Reshaping a nanobody against an HPr domain-containing protein

The nanobody covered a surface of the Eubacteriales HPr domain-containing protein where a largely hydrophobic helix lies beside a more polar strand. All structures and effects on binding described here were computed, not measured.

Target sequence: MSKKELVVGTSLVERPIAMLVQTAGRYASELHLQMDNKNINLKSIMGVISIGNLVGHDVVISADGPDEEEALEAIVEFLS

Starting nanobody: EVQLVESGGGLVQTGGSLRLSCTASGSISSFLAMGWYRQVPGTQYELVAGINSGGMKVYEDSVKGRFTISRDNAKNTLYLQMNSLKPEDTGMYYCAGYLRSTLEDSWGQGTQVTVSS

This is the structural model for those sequences.
Amino acid sequence: MSKKELVVGTSLVERPIAMLVQTAGRYASELHLQMDNKNINLKSIMGVISIGNLVGHDVVISADGPDEEEALEAIVEFLS
Amino acid sequence: EVQLVESGGGLVQTGGSLRLSCTASGSISSFLAMGWYRQVPGTQYELVAGINSGGMKVYEDSVKGRFTISRDNAKNTLYLQMNSLKPEDTGMYYCAGYLRSTLEDSWGQGTQVTVSS
Repeated sequence: MSKKELVVGTSLVERPIAMLVQTAGRYASELHLQMDNKNINLKSIMGVISIGNLVGHDVVISADGPDEEEALEAIVEFLS
Repeated sequence: EVQLVESGGGLVQTGGSLRLSCTASGSISSFLAMGWYRQVPGTQYELVAGINSGGMKVYEDSVKGRFTISRDNAKNTLYLQMNSLKPEDTGMYYCAGYLRSTLEDSWGQGTQVTVSS
């Protein structure tokens, strides 16, 4: 399992949340986002919708699986 | 286990309207968010609309202004009002919900919407 903490950047304002989930879906690893006390599955558009506004918040991204390093890097880049 | 059942699909002419319903077998409060996807066979699932427990709504760009998502907690039902329908809206429409207990989606079986020119 690999994790990285970041502040969600303004690039997300310009991209649909469906693109975030589509990016997560390219990887075999489990991918989760934690914000405050909430933890959501990044492969679910409804999961992302459930958490609300992400821009400007501190989040922790976790990846667990065979391609976890690649998956983590891709999601962190997407959210920067 | 909460099951979702869609209804209200059918054949309609361009410019027509349909209202889709999605009834949950258990409490709709089991879901942190709910919404509608659609698919033409051989293509990827496309988000149509979503609503979270706080009432925030999200719409795909091509349906904004034409479709309205809503929820009636007393009836355990999610709705999609579809107005000004176009042939490109044709597809299988799925209700889905993000379960608080599993952090995974639960999907309905789908209802067909066909818009003729």

Numbering runs sequentially along each chain, without an antibody scheme. The target's helix presented Ile45, Met46, Gly47, Ile49 and Ser50, flanked by Ser44 and Gly52, and its strand contributed Lys38 to Asn41. Each round mutated the working design, meaning the best nanobody so far.

Round 1. With leucine 32 changed to tryptophan in CDR1, predicted binding was roughly maintained, and the working design stayed unchanged. Leu32 had only grazed target Ser50. The larger ring reached target Lys38, and binder Tyr98 gained a hydrogen bond to the backbone of target Asn39, but these additions brought no evident benefit.

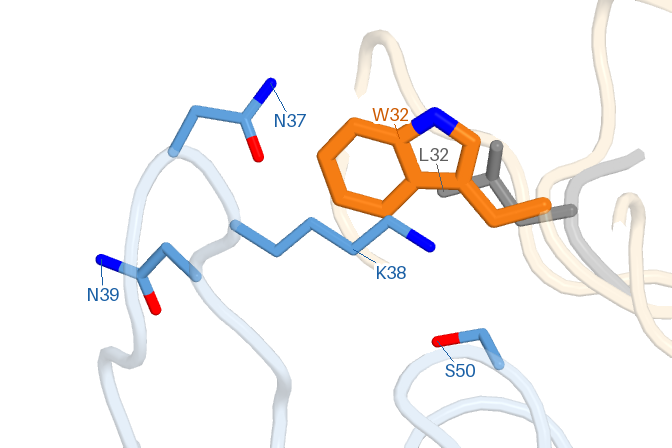
Leucine 32 (gray) to tryptophan (orange), with target Asn37, Lys38, Asn39 and Ser50 in blue. In every panel, a dashed line is a polar contact in that particular model; a bond that most other predictions lack is treated as absent in the text.

Round 2. Mutating tyrosine 98 to isoleucine in CDR3 was predicted to loosen binding greatly. Tyr98 had bridged strand and helix, lying against target Ile40, Asn41, Ser44, Met46 and Gly47 and hydrogen bonding to the Asn41 backbone. The variant could not be placed reliably, probably because a short, branched side chain replaces neither the ring nor its hydroxyl.

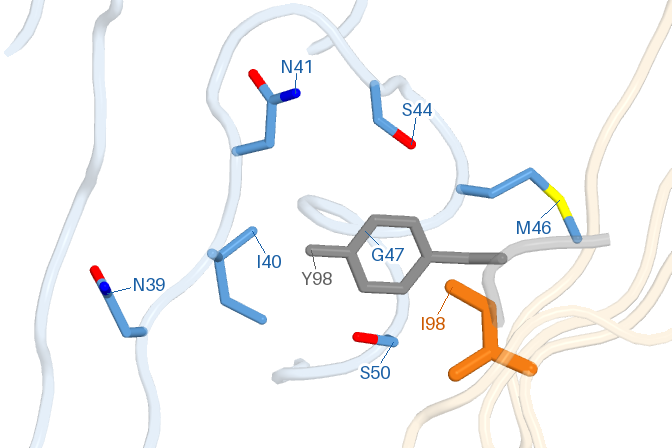
Tyrosine 98 to isoleucine, with target Ile40, Asn41, Ser44, Met46 and Gly47.

Round 3. The calculations placed asparagine 52 to methionine, in CDR2, below the working design. Asn52 had rested on target Ile49 and Ser50 and hydrogen bonded to the Ile49 backbone. No dependable arrangement emerged for methionine, which presumably could not stand in for the amide as a donor.

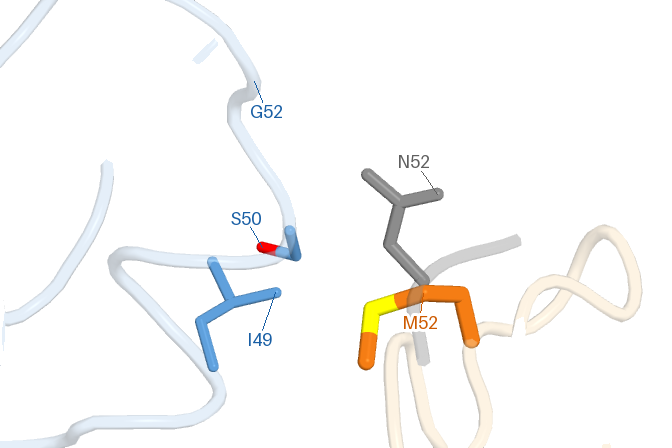
Asparagine 52 to methionine, with target Ile49, Ser50 and Gly52.

Round 4. For asparagine 52 to glycine, computed affinity declined relative to the working design. The complex was too uncertain to inspect, but glycine has no side chain to meet target Ile49 and Ser50. This suggested that methionine's bulk had not been the whole problem.

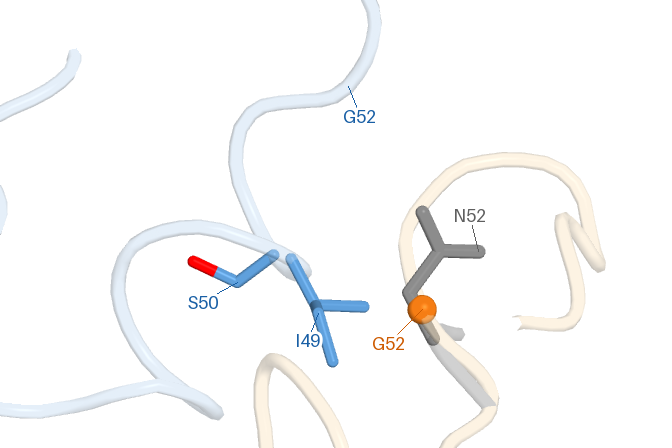
Asparagine 52 to glycine, with target Ile49, Ser50 and Gly52.

Round 5. With asparagine 52 changed to aspartate, expected binding was sharply reduced, and no trustworthy complex emerged. Aspartate keeps asparagine's shape but trades a hydrogen bond donor for a negative charge, likely a poor partner for the backbone carbonyl of target Ile49.

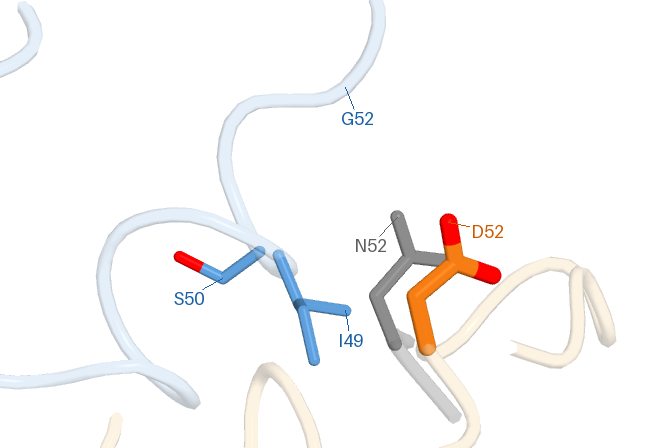
Asparagine 52 to aspartate, with target Ile49, Ser50 and Gly52.

Round 6. Introduced into CDR3, leucine 103 to glycine tightened predicted binding and was carried forward. Leu103 had leaned on target Asn39 and hydrogen bonded through its backbone to target Asn41, whereas Gly103 merely brushed Asn41. Reduced contact did not explain the gain, although glycine's flexibility may have let the loop settle more comfortably.

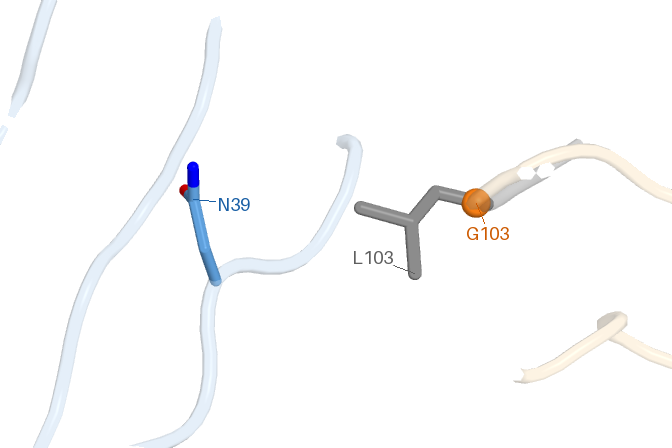
Leucine 103 to glycine, with target Asn39.

Round 7. Modelling put glycine 35 to asparagine, in CDR1, far below the working design. Gly35 had made glancing contact with target Met46, and the variant had no reliable placement. A glycine that touches little can still matter, here perhaps by leaving room for the target's methionine.

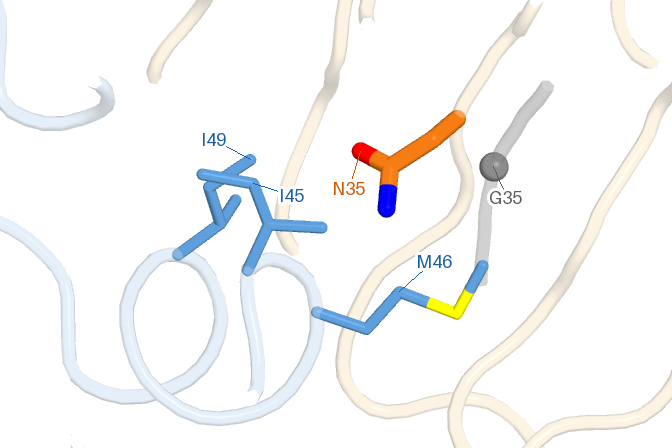
Glycine 35 to asparagine, with target Ile45, Met46 and Ile49.

Round 8. For isoleucine 51 to valine in CDR2, computed affinity was on par with the working design, which kept Ile51. Both residues made only marginal contact with target Ile49, so removing a methyl group apparently changed little at the interface.

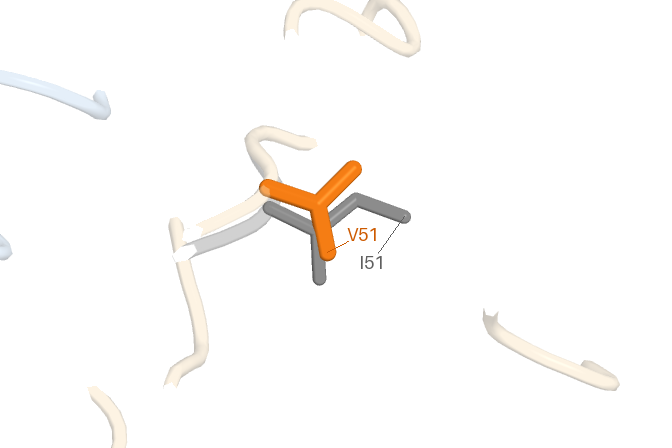
Isoleucine 51 to valine, with no target residue close enough to draw.

Round 9. With leucine 32 changed to aspartate, predicted binding was enhanced, and Asp32 joined the working design. Like leucine, it only skimmed target Ser50. However, binder Arg100 now lay against target Lys38 and Ile40, despite sharing the lysine's positive charge. The benefit may therefore have been indirect, with the carboxylate helping to position Arg100 or offset the nearby positive charges.

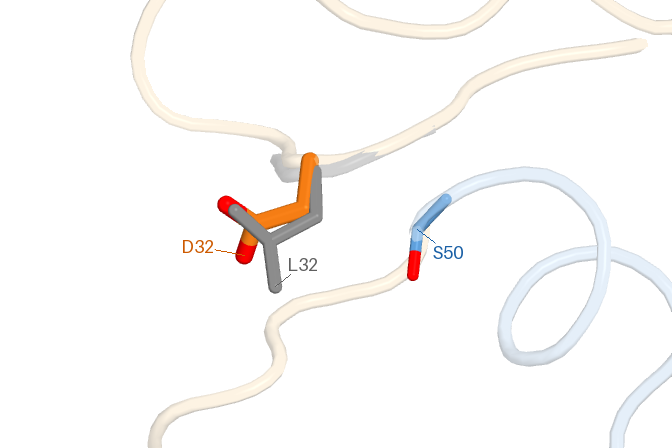
Leucine 32 to aspartate, with target Ser50.

Round 10. Built into the working design, asparagine 52 to threonine loosened modelled binding. Threonine still touched target Ile49 but lost the backbone hydrogen bond and the contact with target Ser50. Binder Ala33 also slipped off Ile49, and binder Met56 off target Ile49 and Gly52. The asparagine's longer polar reach seemed to seat its neighbours as well.

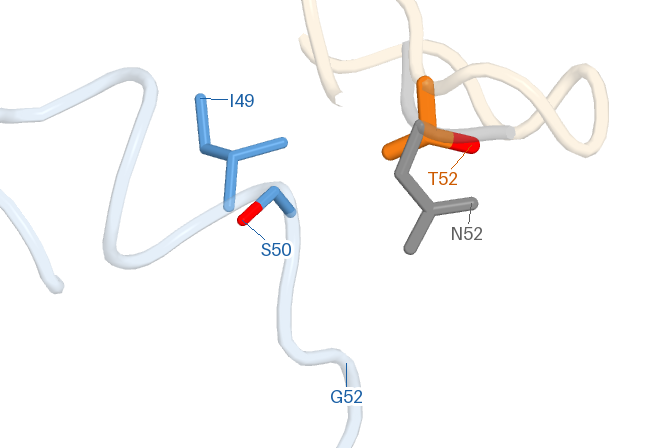
Asparagine 52 to threonine, with target Ile49, Ser50 and Gly52.

Round 11. The calculations placed methionine 34 to isoleucine, in CDR1, above the working design, and the mutation was kept. Both residues scarcely met target Met46, so the contacts offered no explanation. This position usually faces a nanobody's core, where a branched side chain might steady the binding surface from behind.

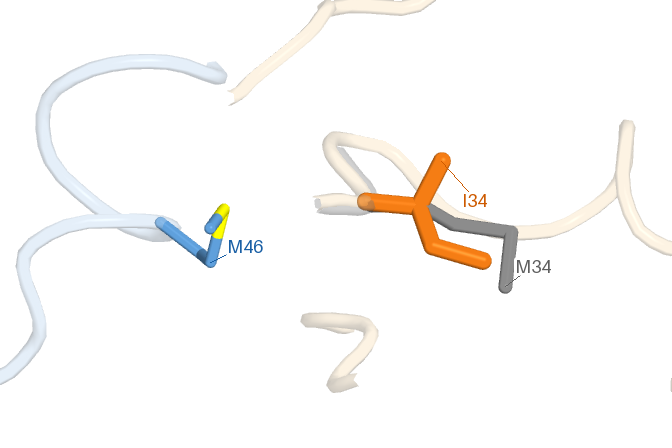
Methionine 34 to isoleucine, with target Met46.

Round 12. For arginine 100 to serine in CDR3, computed affinity fell below that of the working design. Arg100 had rested against target Lys38 and Ile40 and hydrogen bonded to the backbone of target Ser50, while serine only grazed target Asn39. Those losses apparently outweighed any relief of repulsion from Lys38.

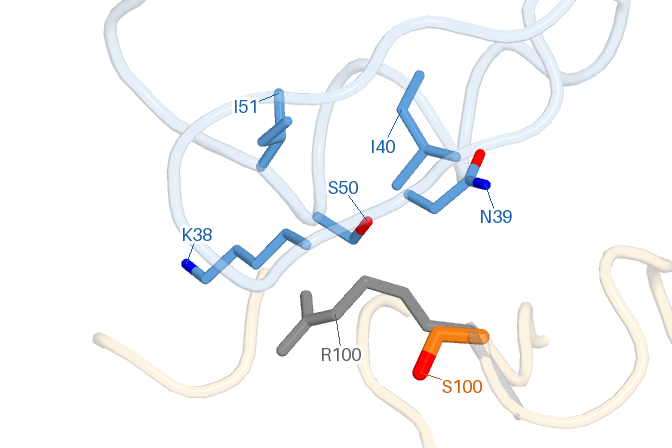
Arginine 100 to serine, with target Lys38, Asn39, Ile40 and Ser50.

Round 13. With methionine 56 changed to leucine in CDR2, expected binding was about the same, and Met56 stayed. Methionine had covered target Ile49 and Gly52, which leucine hardly reached. That packing therefore seemed to contribute little by itself.

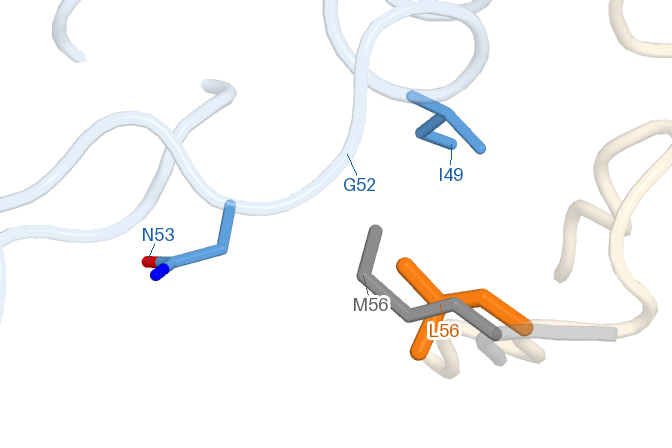
Methionine 56 to leucine, with target Ile49, Gly52 and Asn53.

Round 14. Mutating glycine 50 to serine in CDR2 was predicted to weaken binding severely. Binder Gly50 had lightly touched target Met46 and Ile49. The serine pressed against Met46, while binder Ala33, Tyr37 and Met56 lost their packing against target Ile49, Ile45 and Gly52, respectively. Even this small side chain appeared to wedge the helix away.

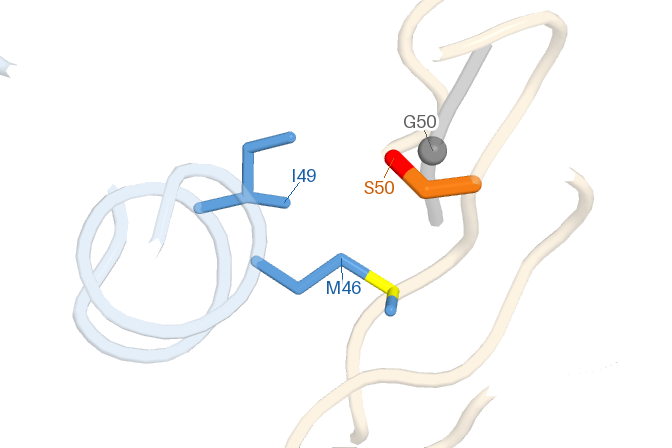
Glycine 50 to serine, with target Met46 and Ile49.

Round 15. Modelling put tyrosine 98 to phenylalanine far below the working design, with no convincing bound arrangement. Phenylalanine keeps the ring and lacks only the hydroxyl. Together with the isoleucine result, this suggested that hydrophobic packing was insufficient without the hydrogen bond to the backbone of target Asn41.

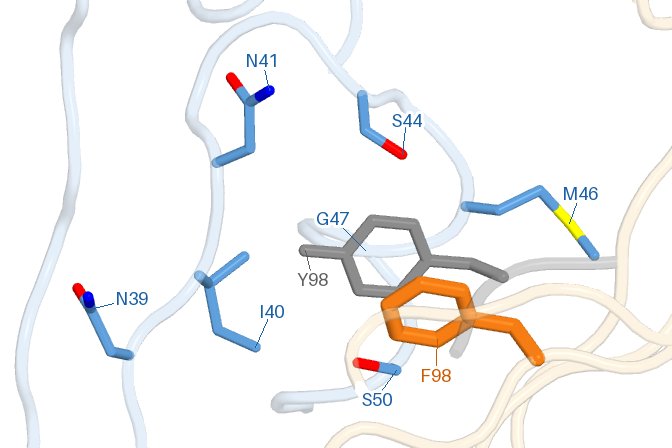
Tyrosine 98 to phenylalanine, with target Ile40, Asn41, Ser44, Met46 and Gly47.

Round 16. For arginine 100 to lysine, computed affinity declined against the working design. Lysine only brushed target Lys38 and Asn39, giving up arginine's packing and its hydrogen bond to target Ser50. Since serine had also fallen short, the useful feature was probably arginine's long reach and flat guanidinium group, more than charge alone.

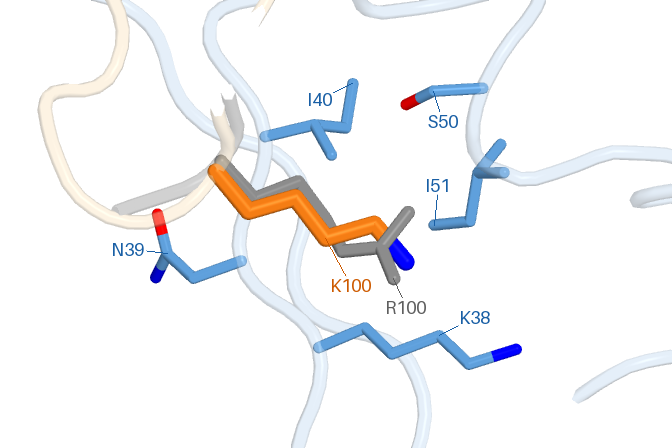
Arginine 100 to lysine, with target Lys38, Asn39, Ile40 and Ser50.

Round 17. With aspartate 105 changed to valine in CDR3, predicted binding was greatly reduced. Asp105 had hydrogen bonded to target Ser44, whereas valine made no lasting contact. Binder Tyr98 gained contact with target Ser50 but lost target Ile40 and its bond to the Asn41 backbone. The aspartate thus seemed both to grip the target and to keep the tyrosine aligned.

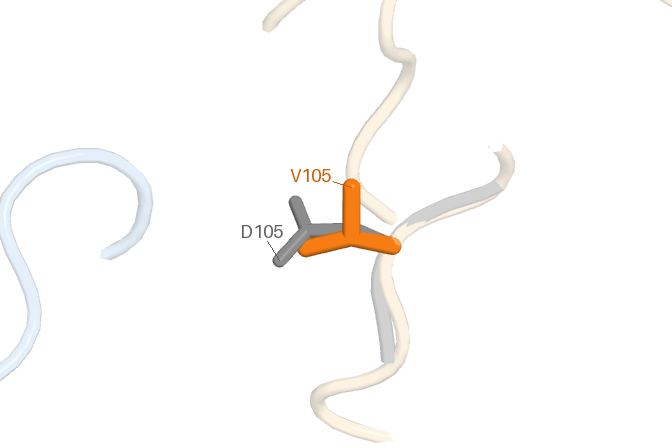
Aspartate 105 to valine, with the old binder laid onto the new pose and no target residue close enough to draw.

The best design overall was the working design from round 11, which combined leucine 103 to glycine, leucine 32 to aspartate and methionine 34 to isoleucine. It was predicted to bind far better than the starting nanobody, with a confidently modelled interface in which Gly103 made the backbone hydrogen bond to target Asn41 that Leu103 had once made.

Final nanobody: EVQLVESGGGLVQTGGSLRLSCTASGSISSFDAIGWYRQVPGTQYELVAGINSGGMKVYEDSVKGRFTISRDNAKNTLYLQMNSLKPEDTGMYYCAGYLRSTGEDSWGQGTQVTVSS

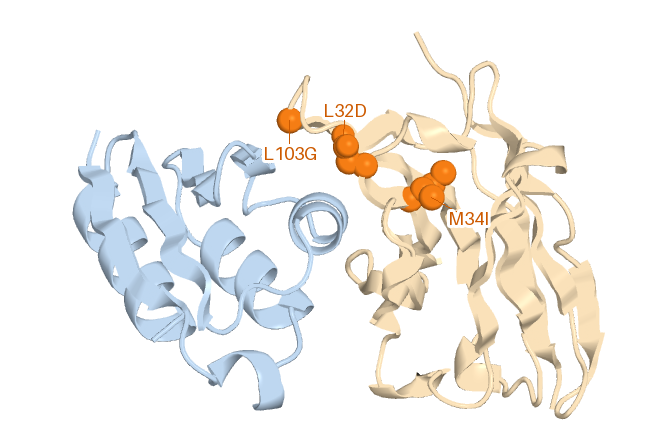
The final complex, with the target pale blue, the binder pale orange and the side chains that differ from the start as orange spheres.

Against this target, the predictions favored precise hydrogen bonds around a close hydrophobic fit. The binder did best with tyrosine at 98, asparagine at 52 and arginine at 100, which reached the backbones of target Asn41, Ile49 and Ser50, respectively, and with aspartate at 105 for target Ser44. Binder Ala33, Tyr37, Leu47 and Val58 covered the helix's hydrophobic face, although none was varied.

The predictions also favored glycine at binder positions 35 and 50, apparently to leave space for target Met46. The gains came from residues with little direct contact: an acid at 32, a branched hydrophobe at 34 and glycine at 103. Positions 51 and 56 tolerated conservative mutations. The changes to avoid, by these calculations, were crowding the helix, placing a negative charge at 52 and removing the side-chain hydrogen bonds, even through mutations as modest as tyrosine to phenylalanine or arginine to lysine.